# Reading a Binder Surface Around an Exposed Leucine

A leucine in an exposed loop is an invitation: it is greasy, it sits in water, and a binder can cover it. Here it lies beside an acidic stretch, a lone lysine and the edge of some β-strands. The target belongs to the Rtx toxins and related Ca2+-binding proteins, from Moritella viscosa, and the sequence shown may be one domain of it. The binder is a 68-residue helical minibinder.

Everything here, structures and binding effects alike, is computed, not measured at the bench.

Target: MKLNKQKTALALLAVTTLWGCAPTEEEKKQKEEEEKNRPSISLQSVGTITEPVNGATSFPTTVSLSKTAAAKVTVQYAITPLTASGGSDFEVKTGLIEIPAGTLNADIDVTVYGDNVDENDEKFIISLSSPTNANMGNASQVITIMA

Starting binder: QQRRLSARERRALRNLERMRRLAETNPRAAREGMAEIIEEYARRGEAGPEILARYREDLAIVERLERQ

This is the structural model for those sequences.
């Protein structure tokens, strides 16, 4: 008598063929393991940026995977005002990030503008959405522009 | 009475609309953004209680969506 995998497969097959098309317990466990094994995509923390005296400062913010992926990972991003003024304090932009298969990260370039008038710290947010081939990790970051 | 909105009030309402759109794709980011805006605008007095109440109402909705 075949006791291990065949016995389990026969019981699951009989249930699924007689009672409908619901996934077996084995199929549910395999999908759960595949999701747990996918990389998570996250923004690395920047926190605060000092406002330049005038002009502009550009800096990278890094999008990272928890581990490499076998397929290219993509994710949408947006750099969005909170209390900061787009165009005046920072560059508003959106885009698509691609992380090639077998690699861990890519950068979003962020531009902050300086003037010497504003007394308040101002804030904007970077957010990720709609990842492919990755699970969403820490997918947003509020950045403070220190006056 | 329909009064003229200040530049700060118009910005606050545009930012709320941006947060509503952000919530469609990243509700956690929208929650964080709304919370930051409420705190700063209340502290600075840059939005009145009616606008802040709209932010707080939307924040509660987004918090429920994030839990789903």

That leucine is the target's L82. In the starting model, the binder's M19, E36 and I37 lie against it, and N15 hydrogen-bonds to its backbone. R18 covers the target's T80 and P81. On helix 2, E36 and E40 pair with the target's K123, E32 hydrogen-bonds to S140, Y41 meets T83, and R44 pairs with E122 while hydrogen-bonding to the backbone of D121. In the loop between the helices, N26 hydrogen-bonds to the backbones of L128 and A139.

Each trial changes the parent sequence, meaning the best design so far.

## Trial 1: N15→D + R18→K + L22→F

What happens when three helix 1 positions change, two of them at the L82 and P81 contacts and one near S127?

Prediction: N15→D + R18→K + L22→F is far inferior by the score, so the parent sequence stays. N15 held the backbone of L82, R18 covered T80 and P81, and L22 only grazed S127. The model finds no reliable placement for the variant, so its new contacts cannot be read. Aspartate's negative charge may suit N15's place poorly, but the mutations are not separated.

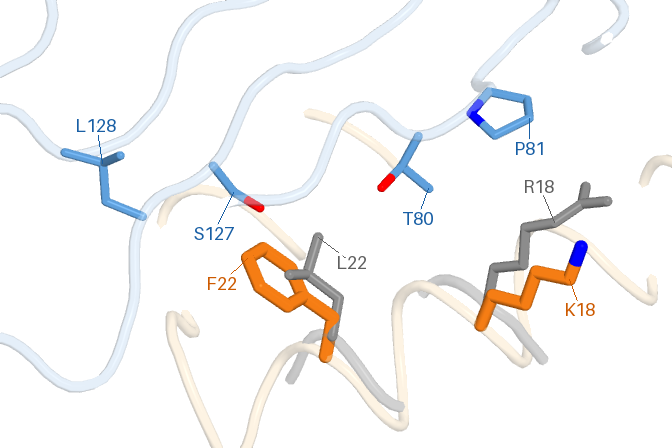
N15→D + R18→K + L22→F, showing L22→F and R18→K near the target's T80, P81, S127 and L128, with old side chains gray, new ones orange and target residues blue. In every panel, a dashed line is a polar contact in that particular model; the text goes by what most predictions agree on, which may be fewer bonds.

## Trial 2: Y41→W + R43→E

On helix 2, can a larger aromatic at 41 and a reversed charge at 43 help?

Prediction: Y41→W + R43→E is expected to be highly damaging, and the parent sequence is kept. W41 still covers the target's T83, as Y41 did. E43 loses R43's faint touch on N120, and neighboring R44 drops its hydrogen bond to the backbone of D121. A new negative charge near the target's acidic D121 and E122 is a plausible cause.

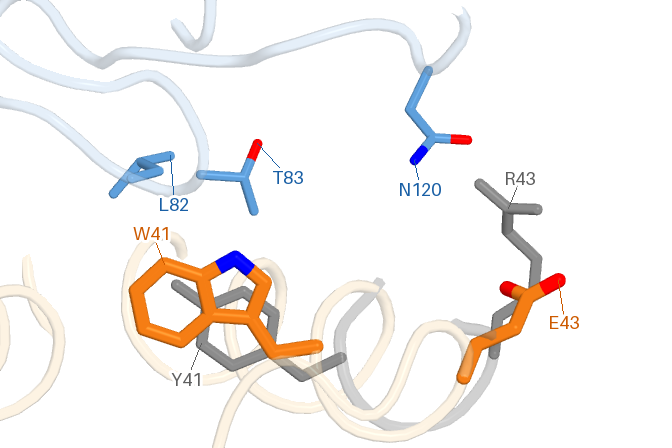
Y41→W + R43→E beside the target's L82, T83 and N120.

## Trial 3: R44→Y + E46→L

How much does the end of helix 2 depend on charge, if R44 becomes tyrosine and E46, in the following loop, becomes leucine?

Prediction: R44→Y + E46→L computes as far inferior to the parent sequence, which remains in place. R44 touched N120, hydrogen-bonded to the backbone of D121 and paired with E122, whereas E46 merely brushed N120. The variant has no dependable modelled pose. Tyrosine cannot replace arginine's positive charge opposite E122, which may contribute.

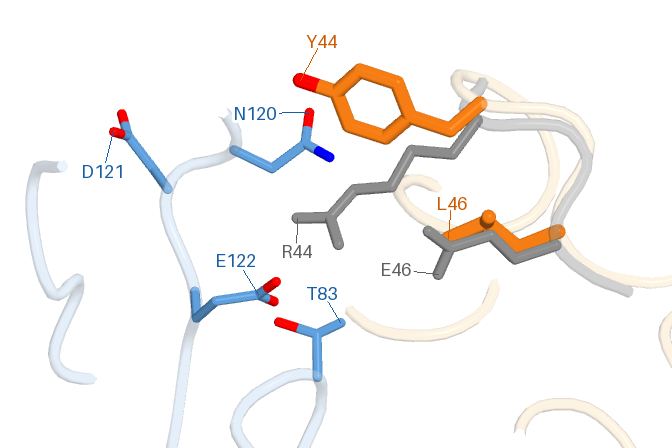
R44→Y + E46→L, laid onto the earlier pose, near the target's T83, N120, D121 and E122.

## Trial 4: I37→N + R43→K

Does the helix 2 residue facing L82 need to be greasy? Here I37 turns polar, while R43 keeps its charge as lysine.

Prediction: I37→N + R43→K is predicted to impair binding severely, and the parent sequence is unchanged. I37 rested on the target's L82, and R43 had only slight contact with N120. No trustworthy placement emerges for the pair. Polar asparagine is a poorer partner for a leucine, which makes I37→N the likelier culprit, though not a proven one.

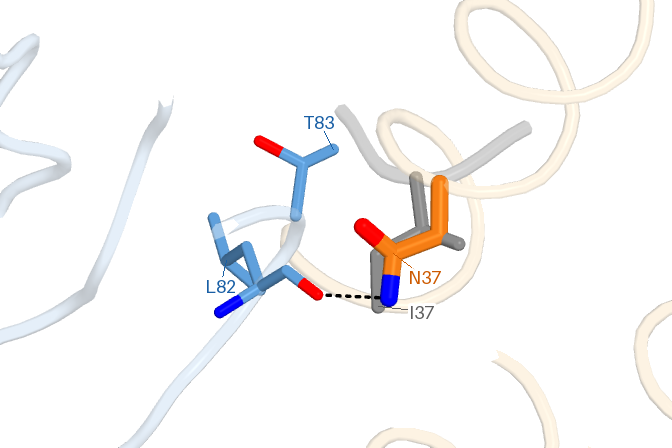
I37→N beside the target's L82 and T83.

## Trial 5: R18→L + T25→F

What if two helix 1 positions turn greasy, R18 over P81 and T25 near S129?

Prediction: R18→L + T25→F is superior by the score and becomes the new parent sequence. L18 keeps P81 but gives up T80. The larger change is at 25: threonine scarcely met S129, while F25 covers Q76, Y77, A78, S127, L128 and S129, and its own backbone hydrogen-bonds to S129. Phenylalanine's broad nonpolar surface probably helps, but the two mutations share the credit.

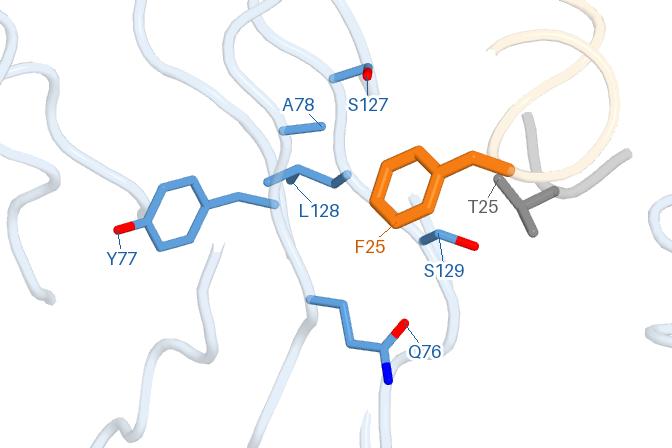
T25→F among the target's Q76, Y77, A78, S127, L128 and S129.

## Trial 6: R43→L + R44→I

Can helix 2 trade two neighboring arginines for greasy residues?

Prediction: R43→L + R44→I is expected to be neutral, with computed binding about level, so the parent sequence is retained. R43 had no steady contact, and neither does L43. I44 loses R44's links to N120, D121 and E122, leaving a light touch on T83. The binder also sits differently in this model, so the contacts do not explain why the loss costs so little.

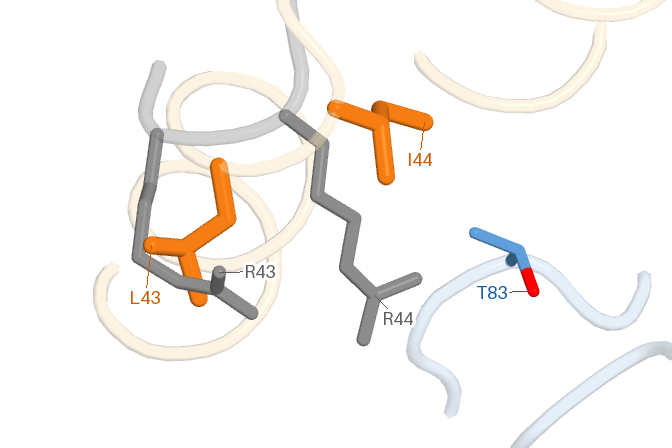
R43→L + R44→I near the target's T83, with the old binder laid onto the new pose.

## Trial 7: M19→E + P27→A + R44→W

Will the site accept an acid on helix 1 facing L82, alanine for proline at the start of helix 2, and tryptophan at 44?

Prediction: computed binding goes down sharply with M19→E + P27→A + R44→W, and the parent sequence holds. M19 lay on the target's L82, P27 touched nothing steadily, and R44 served N120, D121 and E122. The pose is no longer dependable. Setting a charged glutamate against leucine is a reasonable suspect among three.

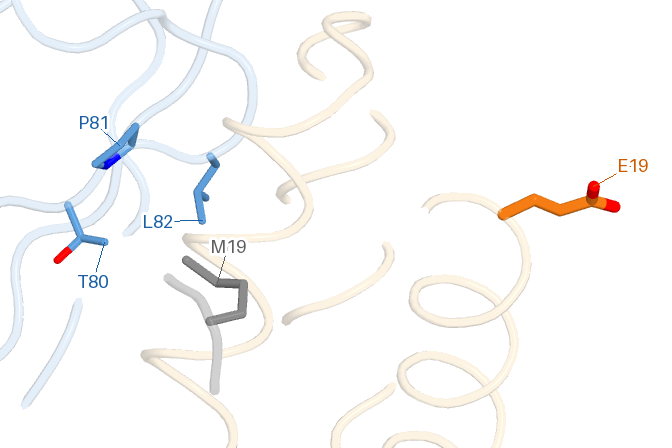
M19→E, laid onto the earlier pose, by the target's T80, P81 and L82.

## Trial 8: N26→H + R44→A

Can histidine stand in for the loop asparagine while R44 is cut back to alanine?

Prediction: N26→H + R44→A is far inferior by the score, leaving the parent sequence as it was. N26 touched S127 and hydrogen-bonded to the backbones of L128 and A139, while R44 worked the acidic stretch. The modelled placement becomes unreliable. Alanine removes the charge that paired with E122, but histidine's share of the damage is unknown.

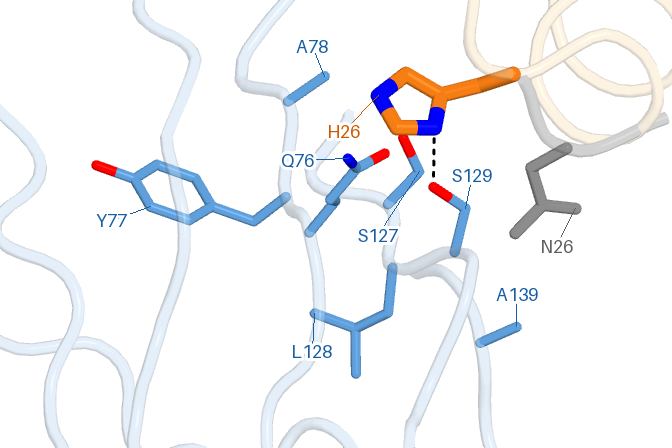
N26→H near the target's Q76, Y77, A78, S127, L128, S129 and A139.

## Trial 9: A23→Q + E32→Q + E66→V

Is the negative charge of E32, on helix 2, needed beside S140? A23 on helix 1 and E66 on helix 3, neither in steady contact, change too.

Prediction: A23→Q + E32→Q + E66→V is predicted to be tolerated, neither gaining nor losing appreciably, so the parent sequence carries on. Q32 keeps the hydrogen bond to the target's S140 and adds contact with I125 and V142. Glutamine is still polar enough to hydrogen-bond, which fits the level result.

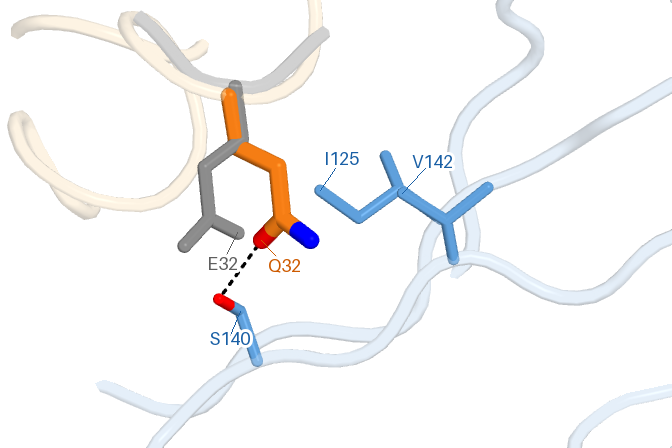
E32→Q beside the target's I125, S140 and V142.

## Trial 10: M19→F + A29→K

Could an aromatic cover L82 better than M19, with lysine replacing the small A29 on helix 2?

Prediction: M19→F + A29→K is expected to be strongly damaging, and the parent sequence stands. M19 lay against the target's L82, and A29 only skimmed I125, S127 and S140. With no dependable pose, the contacts cannot assign blame. Lysine's bulk and charge may crowd a spot where alanine just fits.

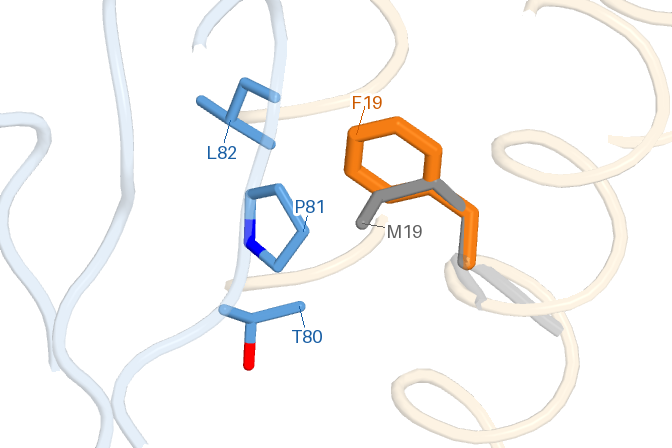
M19→F, laid onto the earlier pose, by the target's T80, P81 and L82.

## Trial 11: L18→R + A23→N + R43→Y

What if arginine returns at 18, alongside new polar and aromatic residues at two positions without steady contacts?

Prediction: L18→R + A23→N + R43→Y is far inferior by the score, and the parent sequence survives. R18 regains the target's T80 and keeps P81, while N23 and Y43 gain no steady contact. More contact does not mean better predicted binding here. Uncharged leucine may suit nonpolar P81 better, but the contacts alone do not settle it.

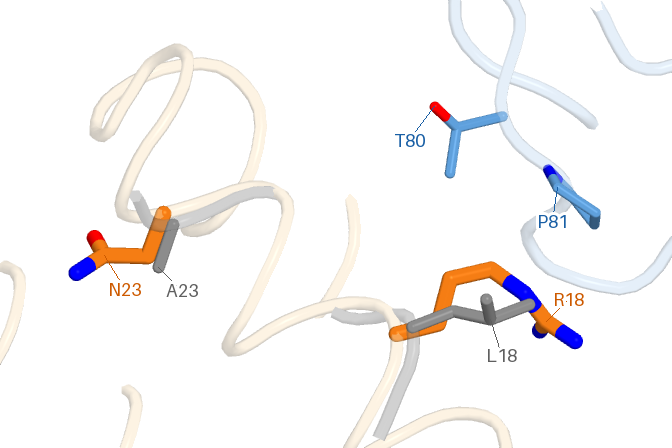
L18→R + A23→N near the target's T80 and P81.

## Trial 12: M34→L + A47→L

Can mutations away from the interface matter? M34 is on helix 2 and A47 in the loop after it, and neither steadily touches the target.

Prediction: M34→L + A47→L is predicted to improve binding and is carried forward as the new parent sequence. Neither leucine meets the target. Elsewhere, R11 pairs with E122 and reaches S85, and N15 covers P81, while N26 loses S127 and A139 and E40 loses its pairing with K123. Why two distant leucines bring this about is not clear from the contacts.

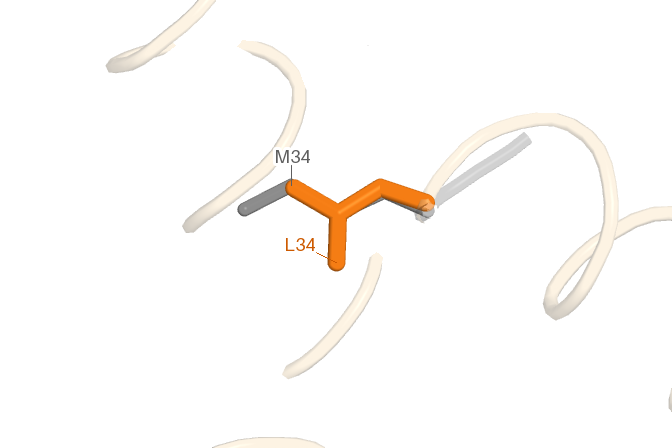
M34→L, with no target residue close enough to be drawn.

## Trial 13: F25→R + I37→L + R44→Q

Does position 25 need its aromatic ring, or will a long charged chain do? I37 and R44 on helix 2 change as well.

Prediction: F25→R + I37→L + R44→Q is inferior by the score, so the parent sequence remains. R25 keeps only traces of contact with A78 and S129. L37 still covers L82, but Q44 loses all steady contact, and R11 no longer pairs with E122. Charged arginine is likely a poor substitute for phenylalanine on this patch, though R44→Q may add to the loss.

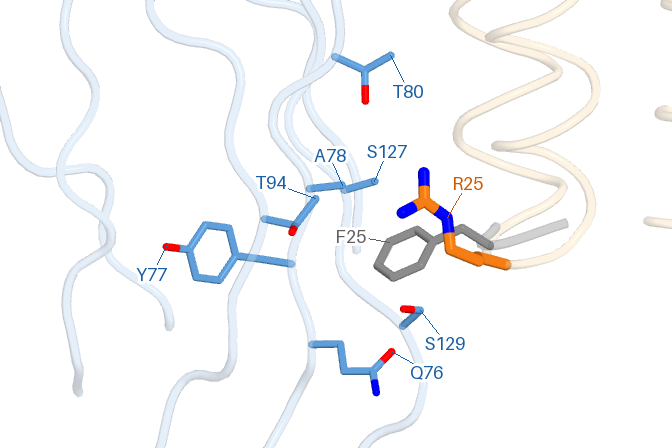
F25→R near the target's Q76, Y77, A78, T80, T94, S127 and S129.

## Trial 14: R11→H + F25→I + A29→Q

Is any greasy residue enough at 25? Isoleucine tests that, with histidine at 11 and glutamine at 29.

Prediction: R11→H + F25→I + A29→Q is expected to impair binding heavily, and the parent sequence is kept. I25 has no steady contact where F25 covered six residues. H11 hydrogen-bonds to S85 but gives up R11's pairing with D118 and E122. Q29 gains hydrogen bonds to S127 and the backbone of L128, without rescuing the design. Isoleucine's smaller, non-aromatic side chain may be part of the problem.

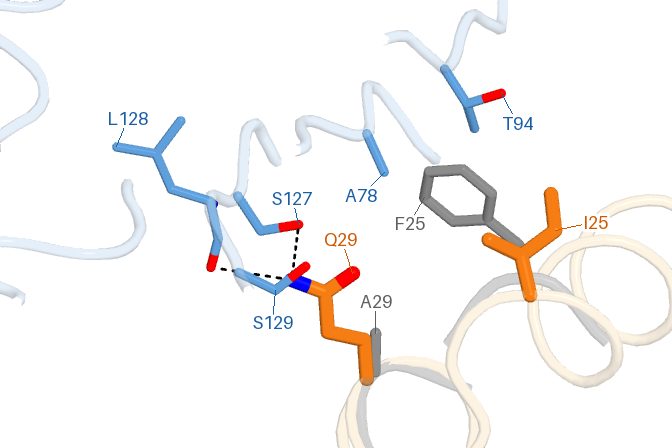
F25→I + A29→Q near the target's A78, T94, S127, L128 and S129, with the old binder laid onto the new pose.

## Trial 15: F25→Y + N26→I

Would a tyrosine ring serve at 25, with the neighboring loop asparagine made greasy?

Prediction: computed binding goes down by a wide margin with F25→Y + N26→I, and the parent sequence persists. F25 covered the strand patch, and N26 hydrogen-bonded to the backbone of L128. The variant's placement is uncertain. Isoleucine's side chain cannot hydrogen-bond, so N26→I is a fair suspect, while the effect of tyrosine alone stays open.

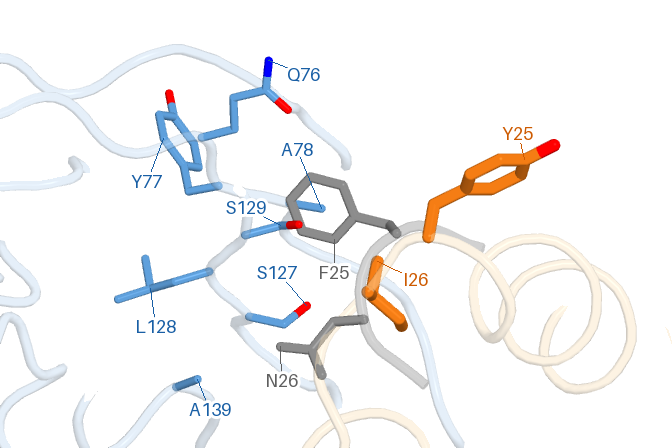
F25→Y + N26→I, laid onto the earlier pose, near the target's Q76, Y77, A78, S127, L128, S129 and A139.

## Trial 16: A29→G + E40→D

On helix 2, what do a smaller residue at 29 and a shorter acid at 40 do?

Prediction: A29→G + E40→D is far inferior by the score, and the parent sequence does not move. D40 exchanges E40's contact with T83 for a salt bridge to K123. G29 still skims I125 and S140, yet F25 loses Q76 and Y77, and M19 loses T80. Glycine's flexibility may loosen the helix, but this pair cannot prove it.

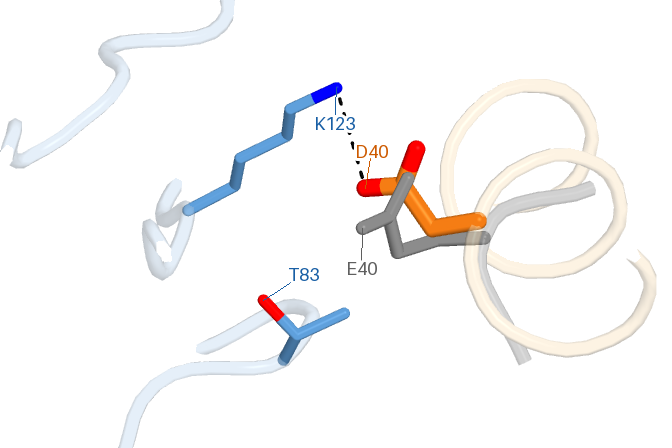
E40→D beside the target's T83 and K123.

## Trial 17: M19→S + N26→F

If one phenylalanine covers the strand patch, does a second at 26 add to it? M19 meanwhile shrinks to serine.

Prediction: M19→S + N26→F is expected to be severely damaging, so the parent sequence is retained. F26 covers Y77, A78, S127, L128 and S129, but F25 loses Q76, Y77 and A78. S19 leaves L82 and only grazes P81. The two rings appear to compete for one patch, and small, polar serine is a weak match for leucine.

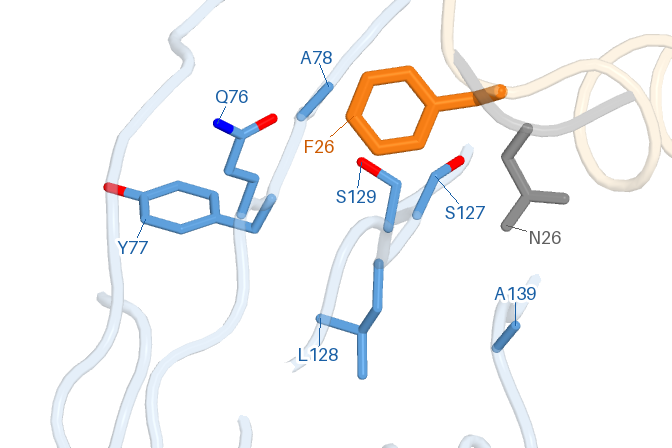
N26→F near the target's Q76, Y77, A78, S127, L128, S129 and A139.

## Trial 18: A42→G + R44→D

What does a full charge reversal at 44 do, with glycine placed nearby at 42?

Prediction: A42→G + R44→D is inferior by the score, and the parent sequence continues. D44 has no steady contact, so the links to N120, D121 and E122 vanish. E40 regains its salt bridge with K123, but R11 loses its own with E122. An acid facing the target's acids should be repelled, although A42→G could also contribute.

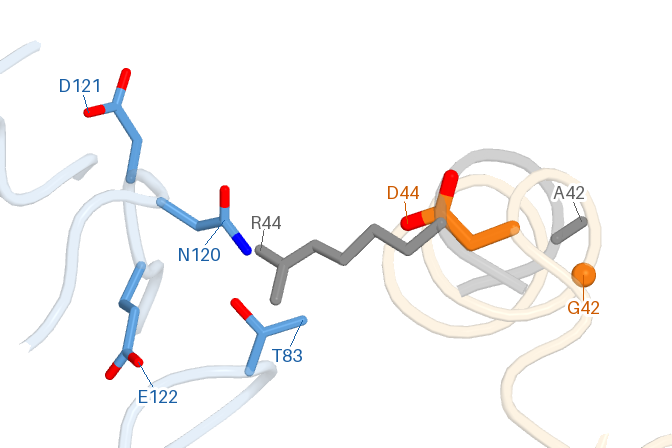
A42→G + R44→D near the target's T83, N120, D121 and E122.

## Trial 19: R21→A + E40→D + L52→E

Aspartate returns at 40, now with R21 on helix 1 and L52 on helix 3 also changed, both without steady contact. Does the company matter?

Prediction: R21→A + E40→D + L52→E is superior by the score and becomes the parent sequence. D40 still covers T83. R8 now pairs with E122, R11 hydrogen-bonds to the backbone of T83, and N15 covers L82, while R44 loses its salt bridge with E122. Removing R21's positive charge might alter the helix 1 surface, but the contacts do not show which mutation helps.

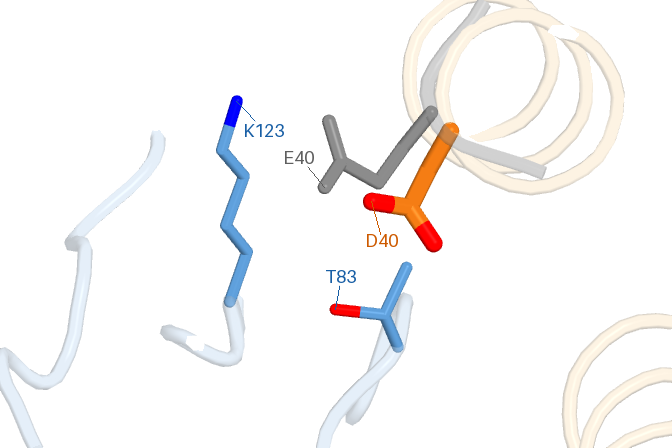
E40→D beside the target's T83 and K123.

## The overall best

The sequence from Trial 19 is the best overall, and is predicted to be far superior to the starting binder.

Final binder: QQRRLSARERRALRNLELMRALAEFNPRAAREGLAEIIEDYARRGELGPEIEARYREDLAIVERLERQ

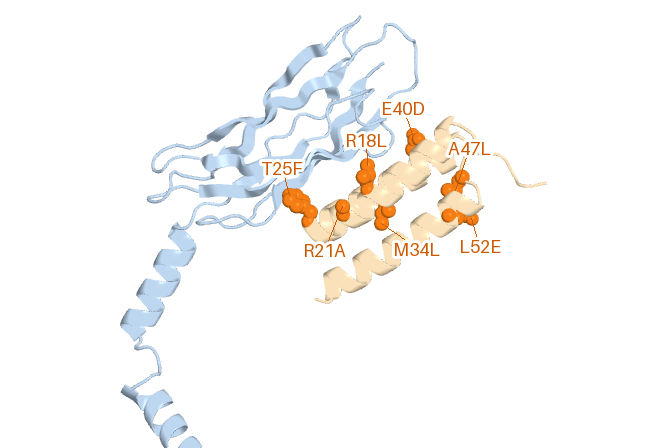
The whole final complex, with the target pale blue, the binder pale orange, and side chains that differ from the start as orange spheres.

## What this target wants from a binder

The predictions favor a greasy cover over L82, supplied by M19 and I37. Glutamate, phenylalanine and serine at 19 all appear in failed combinations, as does asparagine at 37. Leucine at 37 keeps the contact, but its own effect is unresolved.

At 25, they favor phenylalanine over the strand patch from Q76 to A78 and S127 to S129. Arginine and isoleucine lose most or all of that contact, and tyrosine is unproven. At 18, leucine over P81 looks preferable to arginine. Next door, asparagine at 26 is the safest choice: histidine, isoleucine and phenylalanine each come with large predicted losses.

The acidic stretch around E122 calls for positive charge, from R8 and R11 in the final model. R44 still holds N120 and the backbone of D121. Most replacements there accompany losses, though isoleucine, paired with R43→L, comes out level. Avoid adding acids beside this stretch. Near K123, by contrast, an acid fits, and E36 provides it.

Polar side chains suit the edges: N15 for the backbones of L82 and A84, and glutamate or glutamine at 32 for S140. At 29, keep alanine, since lysine, glutamine and glycine all sit in failed combinations. Finally, residues that never touch the target can still matter, as Trial 12 suggests, so a contact list is only part of the explanation.